A protein surface that mixes charged and oily side chains sets a binder two tasks at once: it must cover the hydrocarbon, and it must leave the charges with partners or with access to water. The small ribosomal subunit protein uS15c presents such a surface, with arginines and glutamates lying among leucines and isoleucines on its helices and an adjoining loop. The binder here is a nanobody of 118 residues. All structures and binding outcomes are predictions, with no measured affinities behind them.

The target sequence is: MKKNSFISVISDEKKEENKGSVEFQVFCFTNKIRRLTLHLELHKKDYSSQRGLRKTLGKRQRLLAYLLKINGVRYKELISKLNIRELKTR

The starting nanobody is: EVQLVESGGGLVQPGGSLRLSCTASGMINGNNSMGWYRQAPGNQRELAATIFDDGFPLYADSVKGRFTISRDKNTVYLQMNSLKPEDTAVYYCHLREFGLGGGSEKYWGQGTQVTVSS

The predicted pose of the binder on its target:
């Protein structure tokens, strides 16, 4: 139910309008990143998926940078609603 | 600080069942997976089963059909049925958080011995 709660927190009354929103796209990329990262735990030499992960990370980063530039309040709310903090890459 | 509190395990005969549980205490990232890795003597630690925060499970081939992972918020359960001597290992609860910049954080439990022997 966490996935449904996240979508509800974004906007129930604007669900159809928000499928193309920056916030919804960030949510979708975040889920894709999660799937690819765990897939690579089992398939460490799947270089196609490694490229896909890097591309998806880049897409999410660009959307987050755009959102921060145009609306810092929405950016902070999105980060809080996702409950994702930055973690150091190694 | 995130802590993993494990329970379950023990000694069981072949064909028996055990249930493991693990609870993550503290604040965890909204994108995460929880589950178990296992390590038999002389072997590398390997994934047994894991489940995403949205409930999507992933199993190693060696346990499919015998193990079932389930999740209630920050607590995960591993039901291990039809246990074989090959399942003997230390089972480590595992939490992986996924960050915004592509990083991840891994947390390990202390490990729970599971022994399948006559």
């Amino acid at each position: 139910m966490k996935k449904n709660s996240f979508i509800s927190v974004i906007s129930d009354e604007k669900k159809e309008e928000n499928k193309g929103s920056v916030e919804f796209q960030v949510f979708c990329f975040t889920n894709k990143i999660r799937r690819l990262t765990l897939h690579l735990e089992l398939h460490k030499k799947d270089y196609s998926s490694q490229r896909g992960l890097r591309k998806t990370l880049g897409k999410r980063q660009r959307l987050l940078a755009y959102l921060l530039k145009i609306n810092g309040v929405r950016y902070k709310e999105l980060i809080s609603k996702l409950n994702i903090r930055e973690l150091k890459t190694r | 600080e995130v802590q993993l509190v494990e329970s379950g395990g023990g000694l069981v005969q072949p064909g028996g069942s055990l249930r493991l549980s693990c609870t993550a205490s503290g604040m965890i990232n909204g994108n995460n997976s929880m589950g178990w890795y296992r390590q038999a003597p002389g072997n590398q630690r390997e994934l047994a089963a894991t489940i995403f925060d949205d409930g999507f499970p992933l199993y190693a081939d060696s346990v499919k059909g015998r193990f079932t992972i389930s999740r209630d918020k920050n607590t995960v359960y591993l039901q291990m049925n039809s246990l074989k001597p090959e399942d003997t290992a230390v089972y480590y609860c595992h939490l992986r958080e996924f960050g915004l910049g592509g990083g991840s954080e891994k947390y390990w439990g202390q490990g729970t011995q599971v022994t399948v022997s006559s």

Residues are numbered consecutively along each chain, not by an antibody convention. At the outset, the nanobody's CDR1 lies along target residues Asn83 to Arg85, while CDR2 covers the target's helical Arg34, Arg35 and Leu38. CDR3 reaches both regions, and framework residues Tyr37 and Leu47 meet the target's Glu41 and Leu42. Each mutant is compared with the parent, meaning the best design so far.

The first mutant carries Ser33Gly in CDR1, where the serine only grazes the target's Leu38. The edit is predicted to diminish binding, and the mutant has no reliable docked position. So faint a contact hardly explains the loss, although glycine may loosen a backbone that needs to stay ordered.

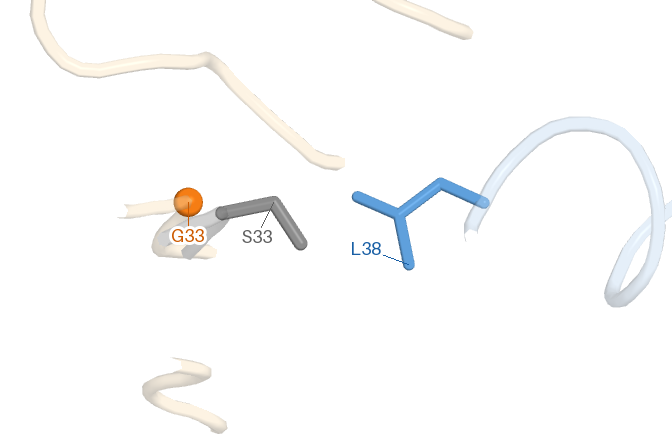
Ser33Gly beside the target's Leu38, with the old side chain in gray, the new one in orange and target residues in blue. In every panel, a dashed line is a polar contact in that particular model; the discussion ignores those that don't recur across predictions.

Lys106Pro alters a CDR3 lysine that makes only marginal contact with the target's Glu41. This mutant comes out behind in the prediction, with no well-defined complex. Proline restricts the backbone and removes its amide hydrogen, so a disturbed loop is a plausible cause.

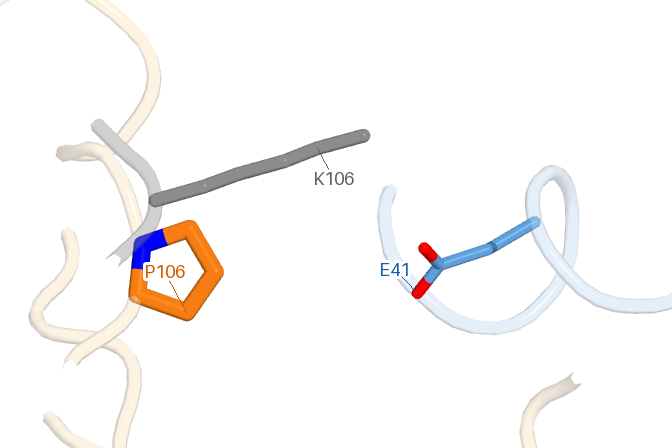
Lys106Pro near the target's Glu41.

In CDR1, Gly30Ser adds a side chain to a residue that forms a backbone-to-backbone hydrogen bond with the target's Asn83. Predicted binding is essentially unchanged, and the parent is kept. The serine makes no lasting contact, and three CDR3 interactions also lapse: Phe98 with the target's Thr37, Gly99 with its Arg60, and Leu100 with its Ile84. The contacts do not explain why these losses cost so little.

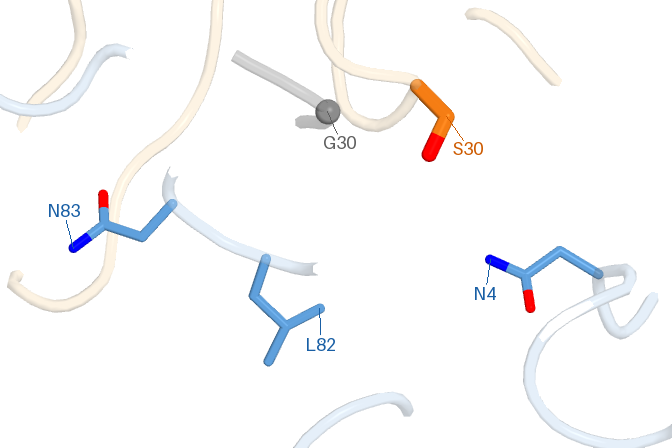
Gly30Ser with the target's Asn4, Leu82 and Asn83.

Leu100Gln replaces a CDR3 leucine that rests against the target's Ile79 and Ile84 while its backbone hydrogen-bonds to the target's Arg60. The edit is predicted to be damaging, and the mutant cannot be placed with confidence. Glutamine is not very different in size, but its amide needs hydrogen-bond partners that isoleucines cannot supply. The position probably calls for hydrocarbon.

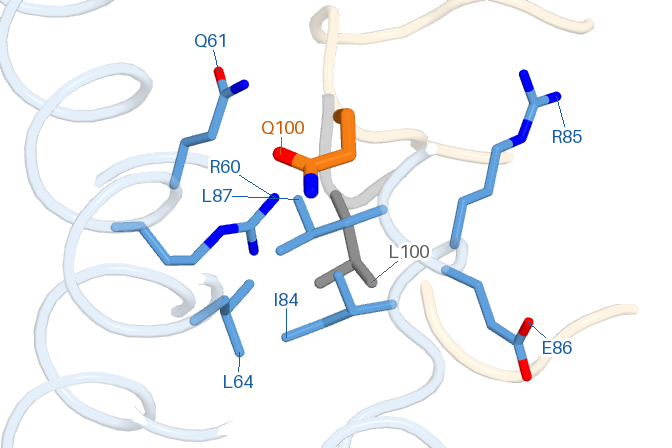
Leu100Gln among target residues including Arg60, Leu64 and Ile84.

Phe98Ser removes a CDR3 ring that lies against the target's Arg34 and Thr37. Predicted binding is reduced, and no dependable binding mode emerges. An arginine offers a hydrocarbon stem and a flat charged head for a ring to lie on, and serine is probably too small and polar to use either.

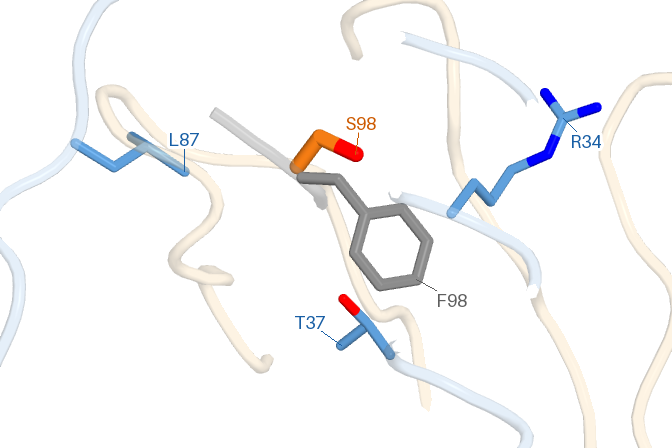
Phe98Ser, laid onto the parent's pose, with the target's Arg34, Thr37 and Leu87.

The neighboring CDR3 edit, Gly99Leu, changes a residue whose backbone hydrogen-bonds to the target's Arg60. It is predicted to boost binding, and this mutant becomes the parent. Leu99 packs against the target's Arg85, while the hydrogen bond from this position is no longer seen. The likely gain is that leucine covers part of the arginine's long side chain, which glycine has no means of doing. It may also stiffen the loop.

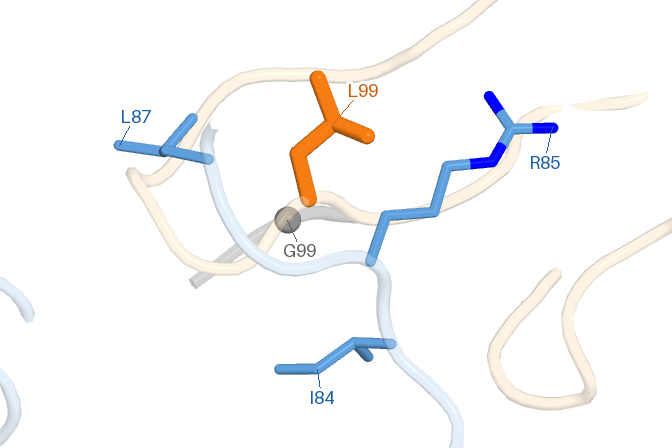
Gly99Leu beside the target's Ile84, Arg85 and Leu87.

Gly102Phe puts a ring on another CDR3 glycine, one that brushes the target's Leu57 and Arg60. The mutant comes out behind in the prediction. Phe102 does find the target's Leu53, but the binder's Asp54 loses its salt bridge, which in this parent is to the target's Arg34. Accommodating the ring may shift the nanobody, so that a new contact in one place costs more in another.

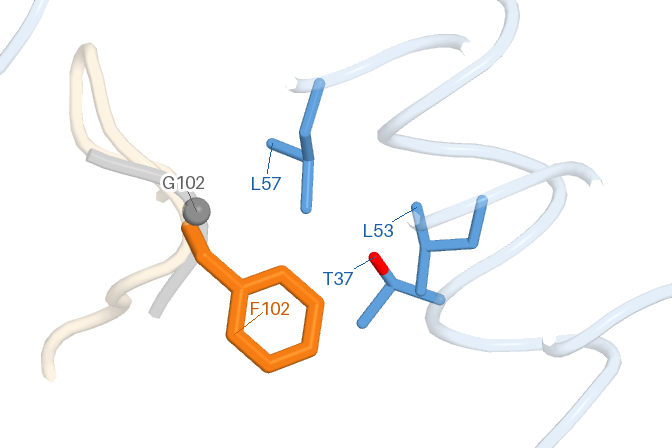
Gly102Phe with the target's Thr37, Leu53 and Leu57.

Leu100Lys changes a leucine that now packs against the target's Leu64, Ile79, Ile84 and Glu86, with backbone hydrogen bonds to the target's Arg60 and Arg85. Predicted binding is sharply reduced, and the complex has no trustworthy geometry. Lysine probably brings a charge into a largely oily pocket, with the nearby glutamate unable to compensate. As with glutamine, a polar tip seems poorly suited here.

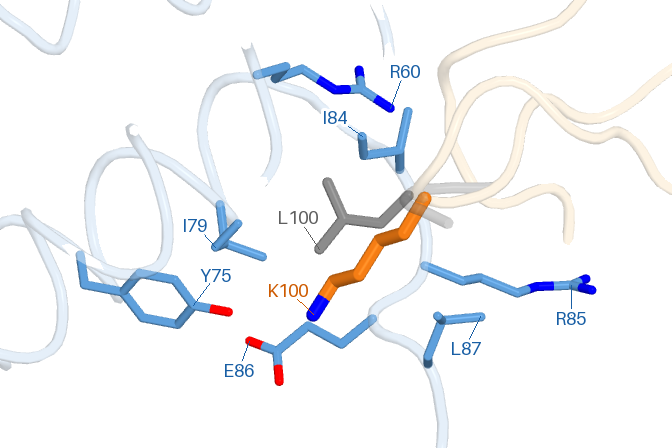
Leu100Lys, laid onto the parent's pose, among target residues including Arg60, Ile79, Ile84 and Glu86.

Phe98Tyr adds a single hydroxyl to the CDR3 ring, which in this parent touches the target's Arg34, Thr37 and Leu38. The edit is predicted to be severely damaging, and no convincing docked arrangement results. Being aromatic is apparently not enough. The hydroxyl may lack either room or a hydrogen-bond partner, which, together with the serine result, suggests a close-fitting nonpolar site.

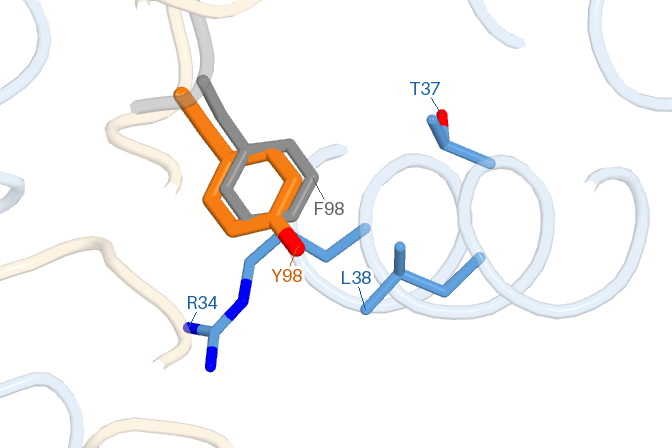
Phe98Tyr against the target's Arg34, Thr37 and Leu38.

At the edge of CDR2, Tyr59Arg replaces a residue that scarcely reaches the target's Leu42. The edit is predicted to be tolerated but brings no clear gain, so it is not carried forward. Arg59 is just as peripheral, although elsewhere the binder's Asn29 gains a hydrogen bond to the backbone of the target's Asn83. A position this far from the target can probably leave a new charge in water.

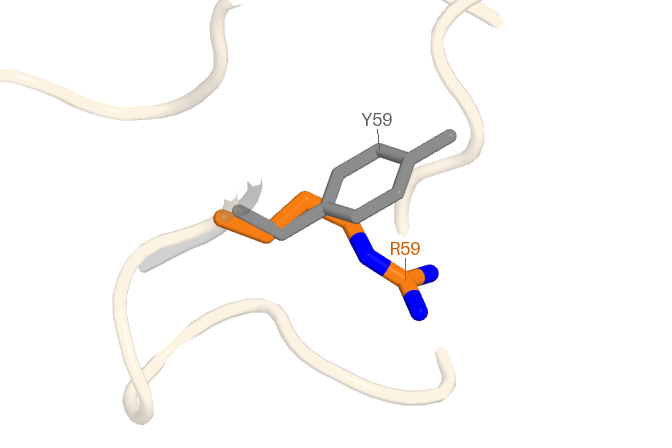
Tyr59Arg, with no target residue close enough to be drawn.

Arg96Lys exchanges one positive residue for another in CDR3, where the arginine packs on the target's Thr37 and forms a salt bridge with its Glu41. This mutant comes out far behind in the prediction, and its placement is uncertain. Arginine reaches farther than lysine, and its flat guanidinium group can donate hydrogen bonds to both oxygens of a carboxylate. That geometry, beyond the charge itself, is probably what the site uses.

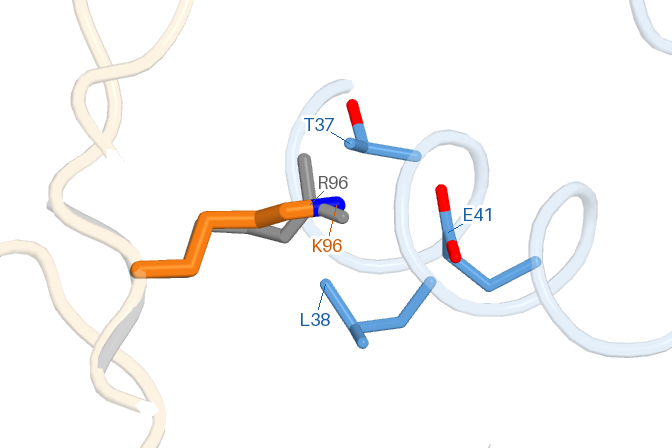
Arg96Lys, laid onto the parent's pose, with the target's Thr37, Leu38 and Glu41.

Phe98Asn puts a short amide in place of the ring that contacts the target's Arg34, Thr37 and Leu38. The edit is predicted to diminish binding greatly, leaving no reliable model of the complex. Serine, tyrosine and asparagine differ widely in size, but each adds a polar group and none reproduces phenylalanine's shape. Either feature could account for their results.

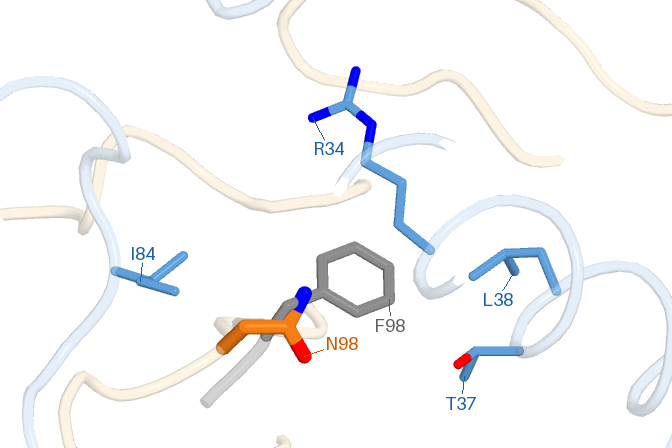
Phe98Asn, laid onto the parent's pose, with the target's Arg34, Thr37, Leu38 and Ile84.

In CDR2, Asp54Ser removes a carboxylate that pairs with the target's Arg34. Predicted binding is reduced. Ser54 holds no steady contact with the target, presumably because a short, neutral side chain cannot replace the attraction between opposite charges.

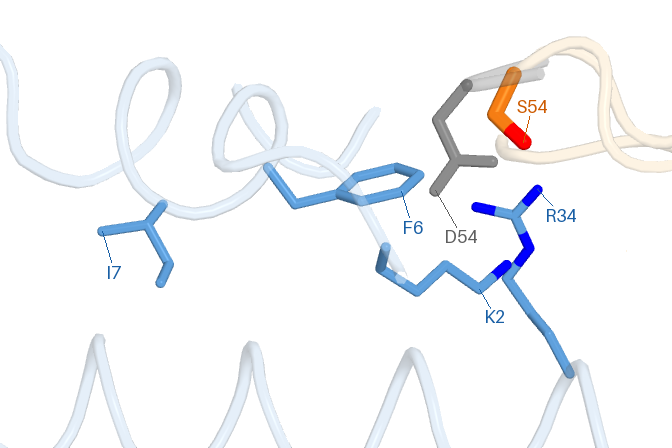
Asp54Ser with the target's Lys2, Phe6, Ile7 and Arg34.

Phe52Trp enlarges a CDR2 ring that sits against the target's Arg34, Arg35 and Leu38. The edit is predicted to be highly damaging, and the mutant finds no well-supported position on the target. Tryptophan's double ring is probably too bulky for the space against this helix.

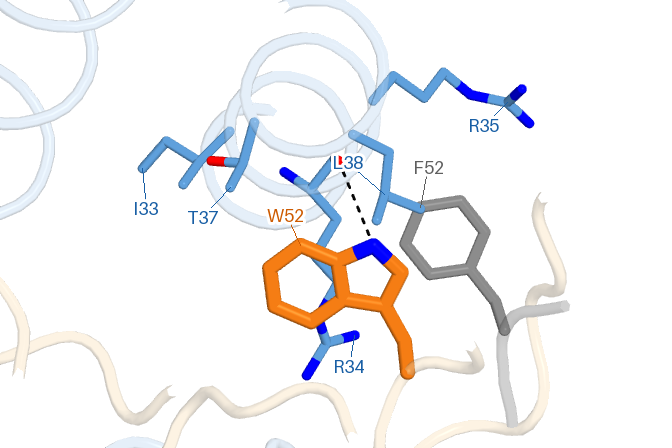
Phe52Trp against target residues including Arg34, Arg35 and Leu38.

Asn29Phe changes a CDR1 residue that, in the current parent, only skims the target's Asn83, Ile84 and Arg85. Predicted binding is greatly improved, and the mutant takes over as parent. Phe29 packs on the target's Arg85. Elsewhere, the binder's Asn31 settles against the target's Arg34, the Leu99 backbone hydrogen-bonds to the target's Arg60, and the binder's Tyr107 regains a hydrogen bond to Arg85. The ring probably gives that arginine a broad surface to lie against, and may steady the surrounding loops in doing so.

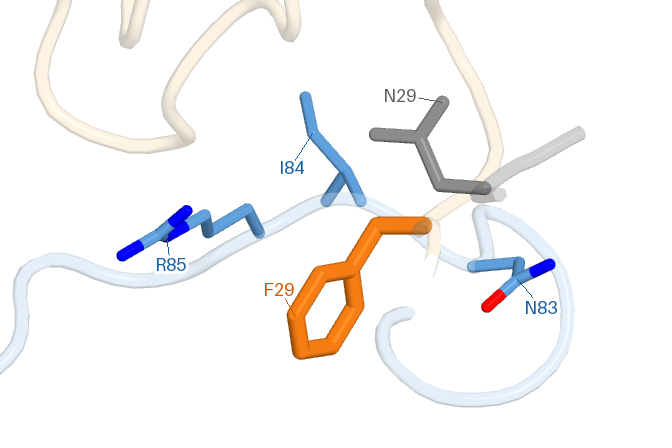
Asn29Phe beside the target's Asn83, Ile84 and Arg85.

Phe52Leu puts a smaller, branched side chain in place of the CDR2 ring touching the target's Arg34, Arg35 and Leu38. The edit is predicted to be advantageous and is carried forward. Leu52 keeps the contacts with Arg34 and Leu38 but gives up Arg35. The binder's Ser33 and Thr50 now pack on the target's Leu38, and the binder's Arg96 trades its contact with that leucine for the target's Thr37, while the Leu99 hydrogen bond to the target's Arg60 is lost. Taken with the tryptophan result, this suggests that space is limited and that a compact hydrophobic residue lets its neighbors approach the helix.

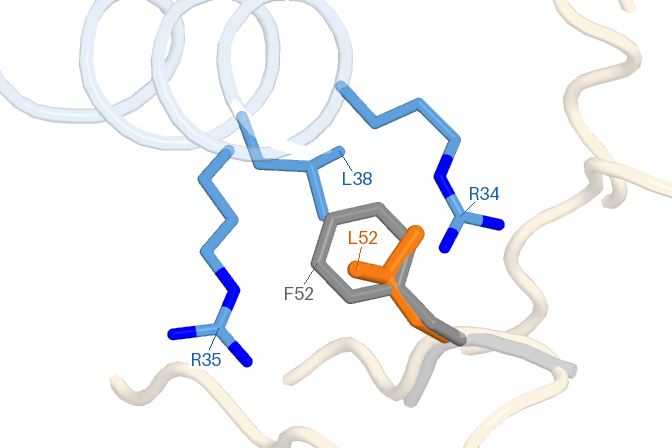
Phe52Leu against the target's Arg34, Arg35 and Leu38.

The best design overall is therefore Gly99Leu + Asn29Phe + Phe52Leu. It comes out far ahead of the starting nanobody in the prediction, and its interface is modelled with confidence.

Its sequence is: EVQLVESGGGLVQPGGSLRLSCTASGMIFGNNSMGWYRQAPGNQRELAATILDDGFPLYADSVKGRFTISRDKNTVYLQMNSLKPEDTAVYYCHLREFLLGGGSEKYWGQGTQVTVSS

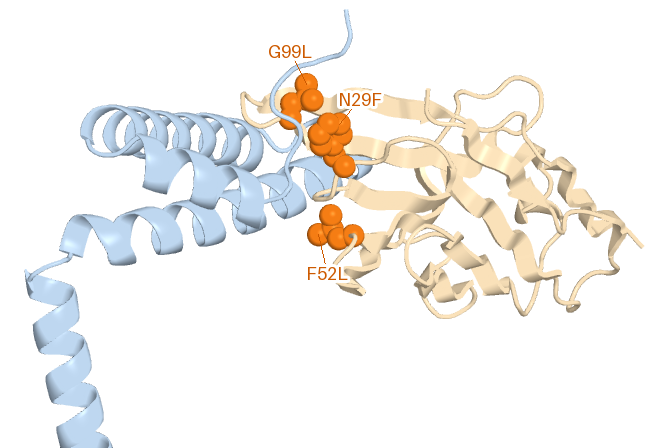
The whole final complex, with the target in pale blue, the binder in pale orange and the side chains that differ from the start as orange spheres.

For this target, the predictions favor well-fitted hydrophobic side chains combined with specific charge pairs. On the target's helix from Arg34 to Glu41, they favor phenylalanine at binder position 98 and a compact leucine at 52, with the binder's Asp54 pairing with Arg34 and its Arg96 with Glu41. The pocket formed by the target's Leu64, Ile79 and Ile84 suits leucine at binder position 100. The target's Arg85 is best treated as a packing surface as well as a charge: the binder's Phe29 and Leu99 cover it, while Glu97 and Tyr107 supply polar partners.

The predictions disfavor polar groups at binder positions 98 and 100, extra bulk at 52 and 102, and loss of the negative charge at 54. They also weigh against lysine as a stand-in for arginine at 96, and against glycine at 33 or proline at 106, slight as the original contacts there are. Positions 30 and 59 accept the edits tried without a predicted gain.